# Antibody Fv design against a phage protein

A tryptophan on a helix of this phage protein is the landmark of the site, with prolines and aliphatic side chains around it and a loop close by. The binder is an antibody Fv. Every structure and outcome here is a model prediction, and experiments might show different effects on binding.

Target sequence: MKIKIEKEMNLPELIQWAWDNPKLSGNKRFYSNDVERNCCVTFDVDSILCNVTGYVSINDKFTVQEEI

Starting Fv: VH: EVQLLESGGGLVQPGGSLRLSCAASGFTFSDYSMAWVRQAPGKGLEWVSLLRAKTGSTYYADSVKGRFTISRDNSKNTLFLQMNRLRVEDTAVYFCVRLARYSPGAADLWGRGTLVTVSS VL: DIQMTQSPSTLSASVGDRVTMTCRASQTIYGLLAWYQQKPGKAPKLLIYQASKLQSGIPSRFSGSGSGTEFTLTISSLQPDDVATYYCQQNFRPATFGLGTKVEIK

Numbering runs sequentially along each chain. Binder residues are marked heavy-chain or light-chain, and unmarked residues belong to the target. Each variant is compared with the template, the best design up to that point.

Variant 1. Heavy-chain glycine 105 to lysine alters a CDR-H3 residue that only grazes Trp19. The predicted effect is strongly negative, and the model cannot place the Fv reliably. A long, charged side chain may not fit here, or the loop may need glycine's flexibility.

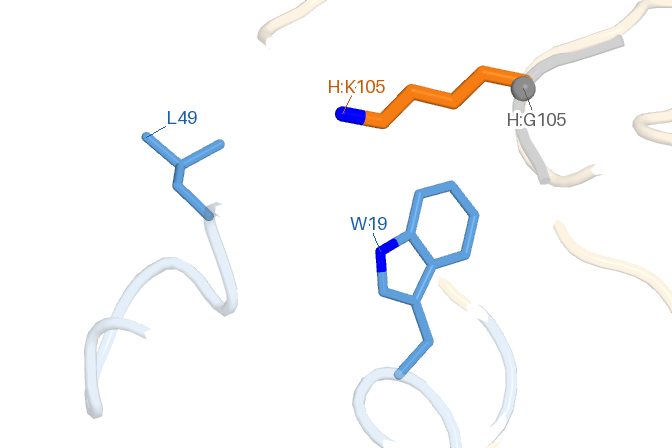
Heavy-chain glycine 105 to lysine, overlaid on the template's pose near Trp19 and Leu49, with the old side chain gray, the new one orange and target residues blue. Here and below, any dashes link polar atoms that lie close in one sampled model; the text follows the consensus of the predictions, so the two can differ.

Variant 2. Heavy-chain threonine 55 to tyrosine replaces a CDR-H2 residue resting against Pro22. The variant ranks about level with the template, which stays. The ring reaches Lys23 as well as Pro22, and heavy-chain Arg52 gains a hydrogen bond to the Trp19 backbone, but light-chain Arg93 loses Leu49. These changes may cancel out.

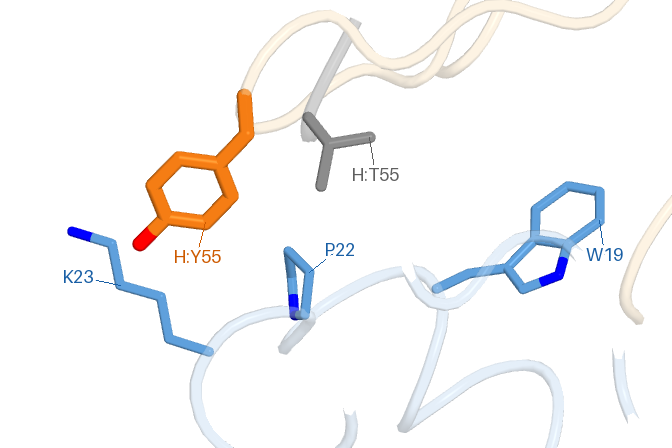
Heavy-chain threonine 55 to tyrosine, with Trp19, Pro22 and Lys23.

Variant 3. Heavy-chain serine 33 to asparagine, heavy-chain lysine 54 to valine and light-chain glycine 31 to tryptophan come together. The serine (CDR-H1) skims Trp19, the lysine (CDR-H2) lies against Asp20, and the glycine (CDR-L1) just reaches Ile58. The variant ranks higher and becomes the template. The tryptophan covers Leu11, Pro12, Ser57 and Ile58, while the asparagine brushes Gln16, Trp19 and Asp20, and the valine keeps faint contact with Asp20. Burying a largely nonpolar patch is a plausible benefit, though any of the substitutions could contribute.

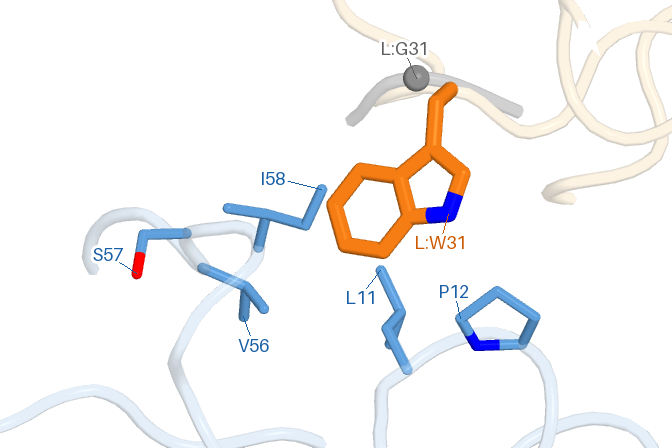
Light-chain glycine 31 to tryptophan, with Leu11, Pro12, Val56, Ser57 and Ile58.

Variant 4. Heavy-chain proline 104 to serine is paired with light-chain proline 94 to phenylalanine. The first proline (CDR-H3) sits against Pro12, Ile15 and Gln16, and the second (CDR-L3) against Ile48 and Leu49. This variant ranks far lower, with no dependable binding mode. Prolines restrain loops as well as supplying nonpolar surface, so either loss could be responsible.

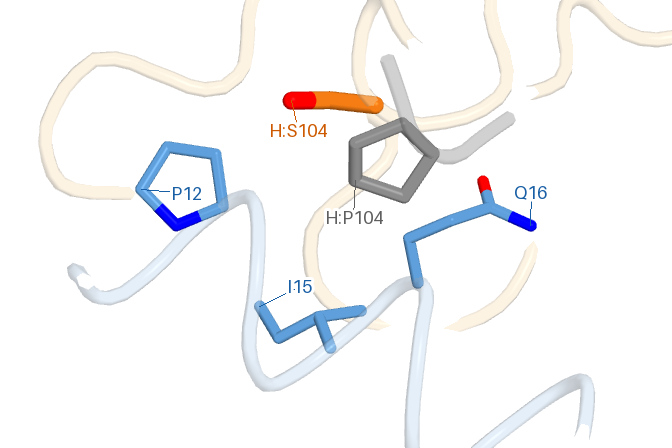
Heavy-chain proline 104 to serine, overlaid on the template's pose beside Pro12, Ile15 and Gln16.

Variant 5. Heavy-chain valine 54 to alanine trims a residue in slight contact with Asp20, and heavy-chain proline 104 to serine replaces the ring against Pro12, Ile15 and Gln16. The predicted effect is sharply negative, and the Fv's position is uncertain. The serine, shared with variant 4, is the likelier cause, although it is not tested alone.

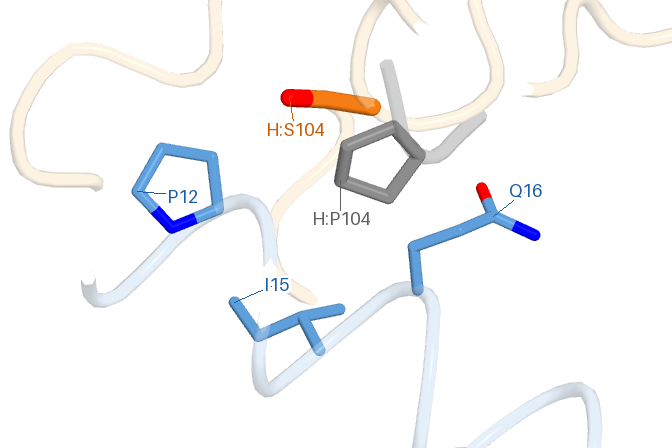
Heavy-chain proline 104 to serine, superimposed on the template's pose with Pro12, Ile15 and Gln16.

Variant 6. Heavy-chain threonine 55 to tyrosine is tried on the current template, where the threonine still meets Pro22. The predicted effect is positive, and the tyrosine is carried forward. It lies against Pro22, which heavy-chain Arg52 no longer touches. Aromatic rings often stack well on proline, but the contacts do not explain the difference from variant 2. The benefit appears to depend on the surrounding sequence.

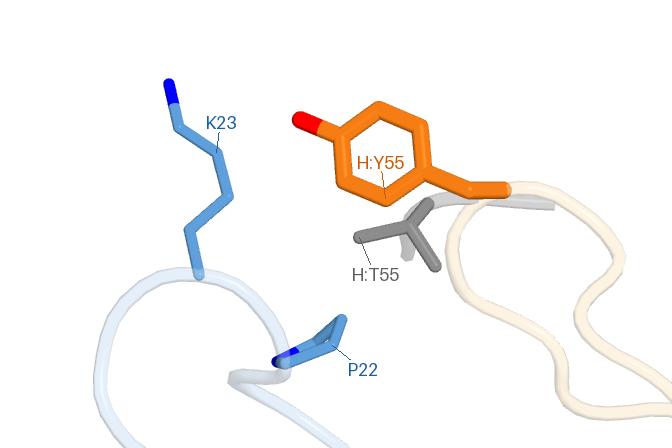
Heavy-chain threonine 55 to tyrosine, with Pro22 and Lys23.

Variant 7. The substitutions are heavy-chain tyrosine 59 to aspartate, light-chain tyrosine 30 to phenylalanine and light-chain arginine 93 to aspartate. In the template, the heavy-chain tyrosine touches Ile48, and the light-chain tyrosine touches the target's Leu11, Val52, Tyr55 and Val56. The arginine hydrogen-bonds to Asn51 and the Cys50 backbone. The combination ranks much lower and yields no trustworthy complex. New carboxylates may be poorly suited to the nonpolar Ile48 and Leu49, with the acidic Asp46 also in that loop.

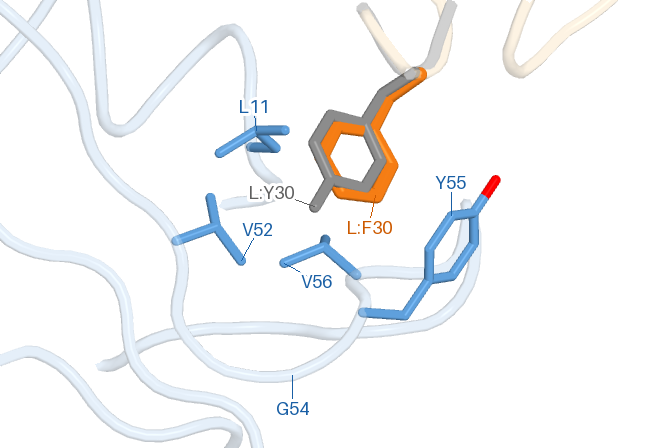
Light-chain tyrosine 30 to phenylalanine, overlaid on the template's pose among the target's Leu11, Val52, Gly54, Tyr55 and Val56.

Variant 8. Heavy-chain asparagine 33 to tryptophan accompanies light-chain phenylalanine 92 to tryptophan. The asparagine lightly touches Gln16, Trp19 and Asp20, and the phenylalanine (CDR-L3) rests on Cys50 and Val52. The predicted effect is heavily negative, leaving the docking unresolved. Either indole could be too large for its space.

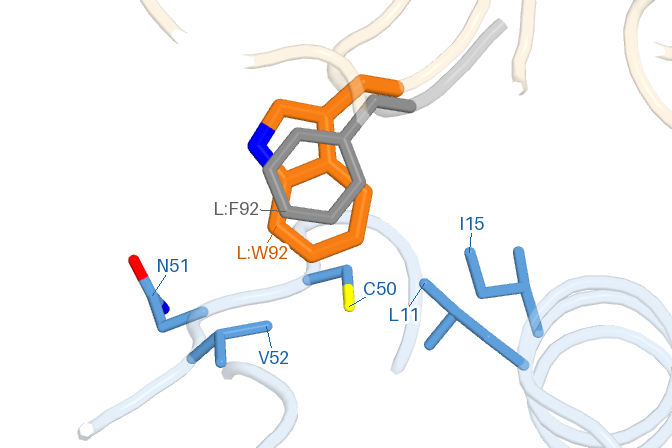
Light-chain phenylalanine 92 to tryptophan, overlaid on the template's pose with Leu11, Ile15, Cys50, Asn51 and Val52.

Variant 9. Light-chain glutamine 50 to methionine changes a CDR-L2 residue next to Pro12. It ranks far below the template. Methionine still meets Pro12, while heavy-chain Arg52 picks up Pro22 and loses its hydrogen bond to the Ser47 backbone. That distant loss may matter, but the local contacts do not account for so large a drop.

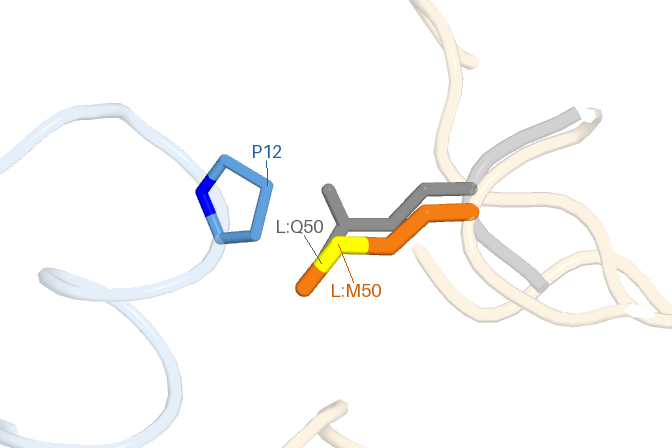
Light-chain glutamine 50 to methionine, with Pro12.

Variant 10. Heavy-chain leucine 50 to alanine is combined with light-chain leucine 32 to arginine. The first leucine (CDR-H2) presses against Trp19, and the second (CDR-L1) against Leu11 and Pro12. The pair ranks much lower, and no reliable arrangement emerges. Alanine probably leaves a gap beside the indole, and arginine would bring charge onto a nonpolar patch, but their effects cannot be separated.

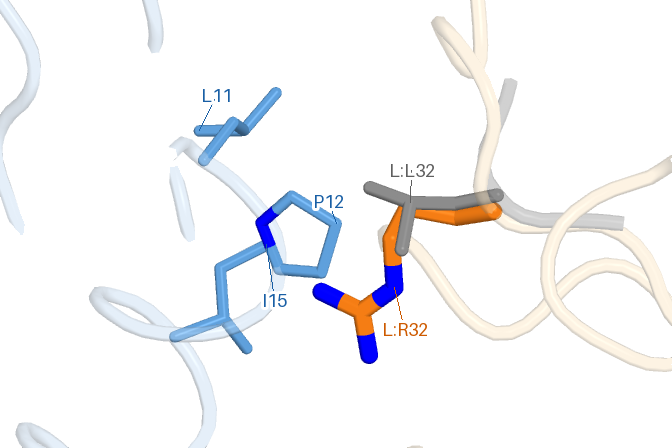
Light-chain leucine 32 to arginine, overlaid on the template's pose near Leu11, Pro12 and Ile15.

Variant 11. Heavy-chain asparagine 33 to arginine and heavy-chain leucine 50 to proline both alter neighbors of Trp19, with the asparagine also skimming Gln16 and Asp20. A large negative effect is predicted, and the model settles on no clear complex. Arginine may crowd the site despite the nearby acid, and proline may distort the strand leading into CDR-H2.

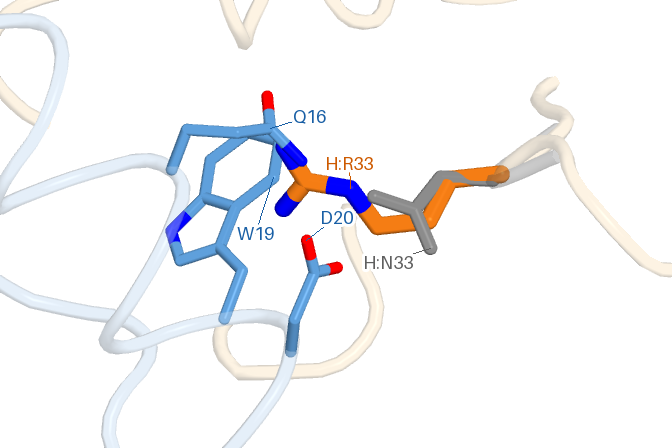
Heavy-chain asparagine 33 to arginine, overlaid on the template's pose with Gln16, Trp19 and Asp20.

Variant 12. Heavy-chain arginine 52 to lysine comes with light-chain arginine 93 to valine. The heavy-chain arginine hydrogen-bonds to the backbones of Trp19, Asp46 and Ser47 and lies against Trp19 and Ile48. The light-chain arginine bonds to Asn51 and the Cys50 backbone. The variant ranks higher and takes over as template. Lysine preserves the interactions at its position, while valine trades hydrogen bonds for nonpolar contact with Trp19, Ile48 and Leu49. Heavy-chain Ser57, Tyr59 and Leu99 also gain contact with Ile48, Leu49 and Trp19, respectively, though light-chain Leu32 loses Leu11 and light-chain Pro94 loses Ile48. A closer fit around the tryptophan and loop may explain the gain, which belongs to the pair.

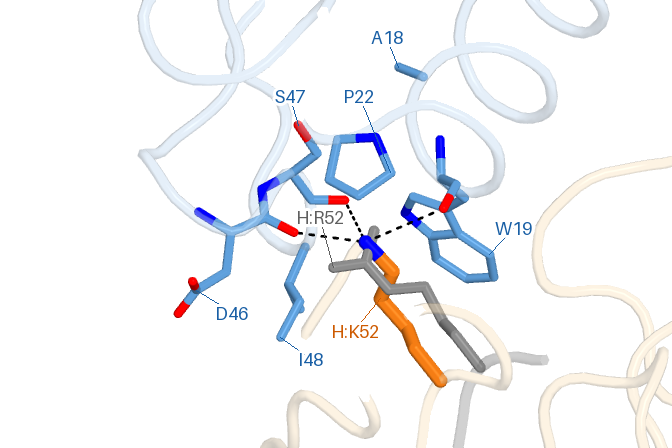
Heavy-chain arginine 52 to lysine, with Ala18, Trp19, Pro22, Asp46, Ser47 and Ile48.

Variant 13. This variant combines heavy-chain lysine 52 to tyrosine, tyrosine 59 to valine and arginine 101 to leucine. The lysine bonds to the backbones of Trp19, Asp46 and Ser47, the tyrosine covers Ile48 and Leu49, and the arginine (CDR-H3) forms a salt bridge with Asp20. The predicted effect is strongly negative, with no credible placement of the Fv. Removing both positive charges probably costs their polar interactions, and valine may be too short to cover the loop.

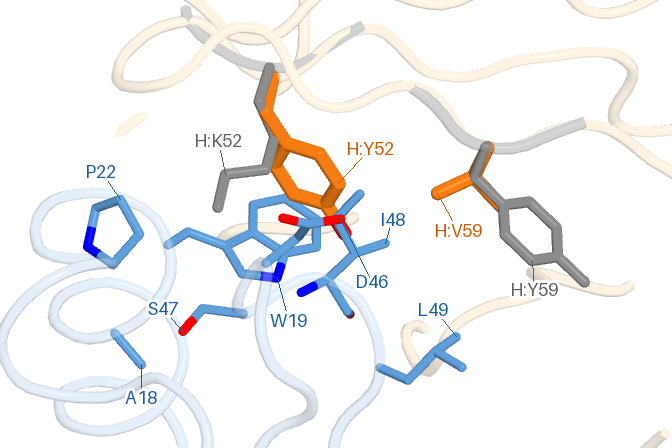
Heavy-chain lysine 52 to tyrosine and tyrosine 59 to valine, overlaid on the template's pose with Ala18, Trp19, Pro22, Asp46, Ser47, Ile48 and Leu49.

Variant 14. Heavy-chain asparagine 33 to serine restores the starting residue where the asparagine now lies against Trp19. The variant ranks far lower, and its binding mode is uncertain. As a lone substitution, it shows that this template depends on the asparagine in the predictions, perhaps because serine is too short to support the indole.

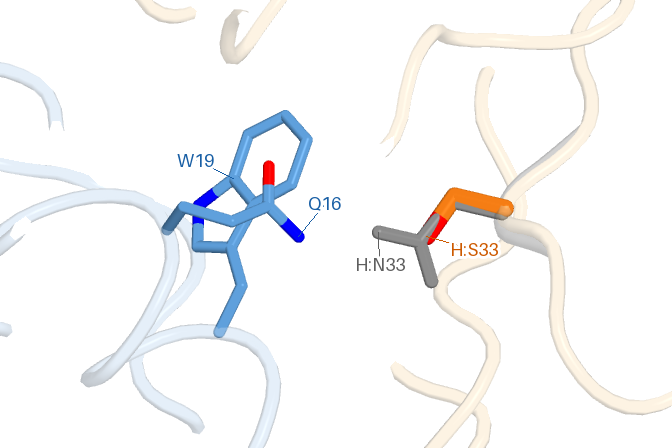
Heavy-chain asparagine 33 to serine, overlaid on the template's pose beside Gln16 and Trp19.

Variant 15. Heavy-chain asparagine 33 to serine is joined by heavy-chain leucine 50 to tyrosine, replacing residues that both contact Trp19. The predicted effect is severely negative, and the complex is poorly defined. Serine alone suffices for such a drop, so the result says only that tyrosine does not compensate.

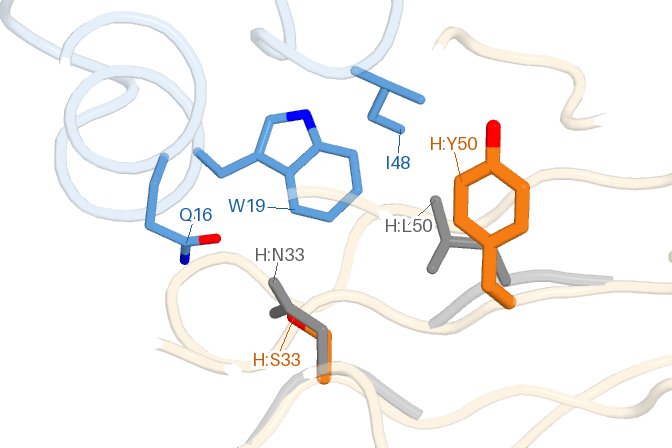
Heavy-chain asparagine 33 to serine and leucine 50 to tyrosine, overlaid on the template's pose with Gln16, Trp19 and Ile48.

Variant 16. Light-chain tyrosine 30 to proline replaces a CDR-L1 residue that covers Leu11, Val52 and Val56 and hydrogen-bonds to the Gly54 backbone. It ranks much lower. Proline retains only Leu11, although heavy-chain Pro104 gains Trp19 and light-chain Leu32 regains Leu11. The lost reach and hydrogen bond probably outweigh these additions.

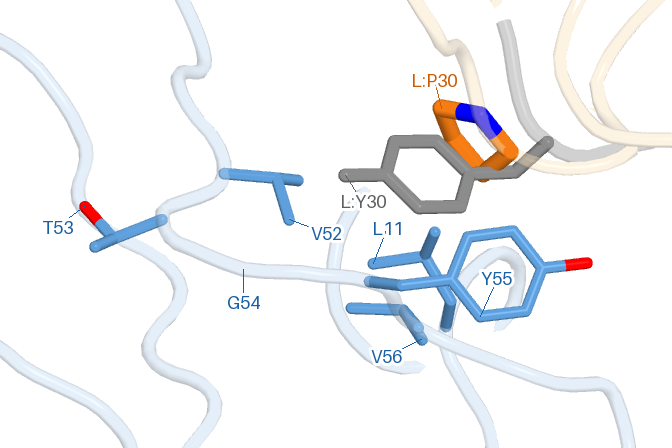
Light-chain tyrosine 30 to proline, with the target's Leu11, Val52, Thr53, Gly54, Tyr55 and Val56.

The best design is variant 12, which ranks far higher than the start and has a confidently predicted interface. It carries heavy-chain Asn33, Lys52, Val54 and Tyr55, with light-chain Trp31 and Val93.

Final Fv: VH: EVQLLESGGGLVQPGGSLRLSCAASGFTFSDYNMAWVRQAPGKGLEWVSLLKAVYGSTYYADSVKGRFTISRDNSKNTLFLQMNRLRVEDTAVYFCVRLARYSPGAADLWGRGTLVTVSS VL: DIQMTQSPSTLSASVGDRVTMTCRASQTIYWLLAWYQQKPGKAPKLLIYQASKLQSGIPSRFSGSGSGTEFTLTISSLQPDDVATYYCQQNFVPATFGLGTKVEIK

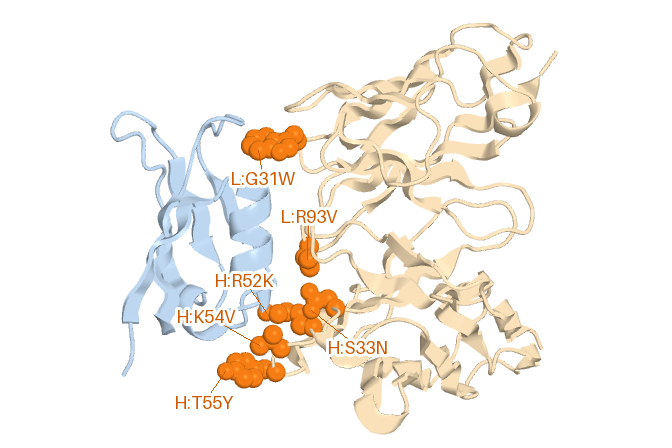
The final complex, with the target pale blue, the binder pale orange and side chains that differ from the start as orange spheres.

The predictions favor enclosing Trp19 with medium-sized side chains: heavy-chain Asn33, Leu50 and Leu99, and light-chain Val93. Beside it, they favor a positive hydrogen-bond donor at heavy-chain 52 for the backbones of Trp19, Asp46 and Ser47, with heavy-chain Arg101 pairing with Asp20.

The surrounding nonpolar surface appears to suit rings. Light-chain Tyr30 and Trp31 cover the patch from Leu11 and Pro12 to Val56 and Ile58, and light-chain Phe92 meets Cys50 and Val52. Heavy-chain Tyr55 lies on Pro22, heavy-chain Tyr59 on Ile48 and Leu49, and heavy-chain Pro104 on Pro12 and Ile15.

The clearest things to avoid, each predicted to be harmful on its own, are lysine at heavy-chain 105, serine at heavy-chain 33 in the final background, methionine in place of light-chain Gln50, and proline at light-chain 30. Combined substitutions also argue, less firmly, against bulk at heavy-chain 33, replacing heavy-chain Leu50 or Pro104, and adding charge against the nonpolar patches.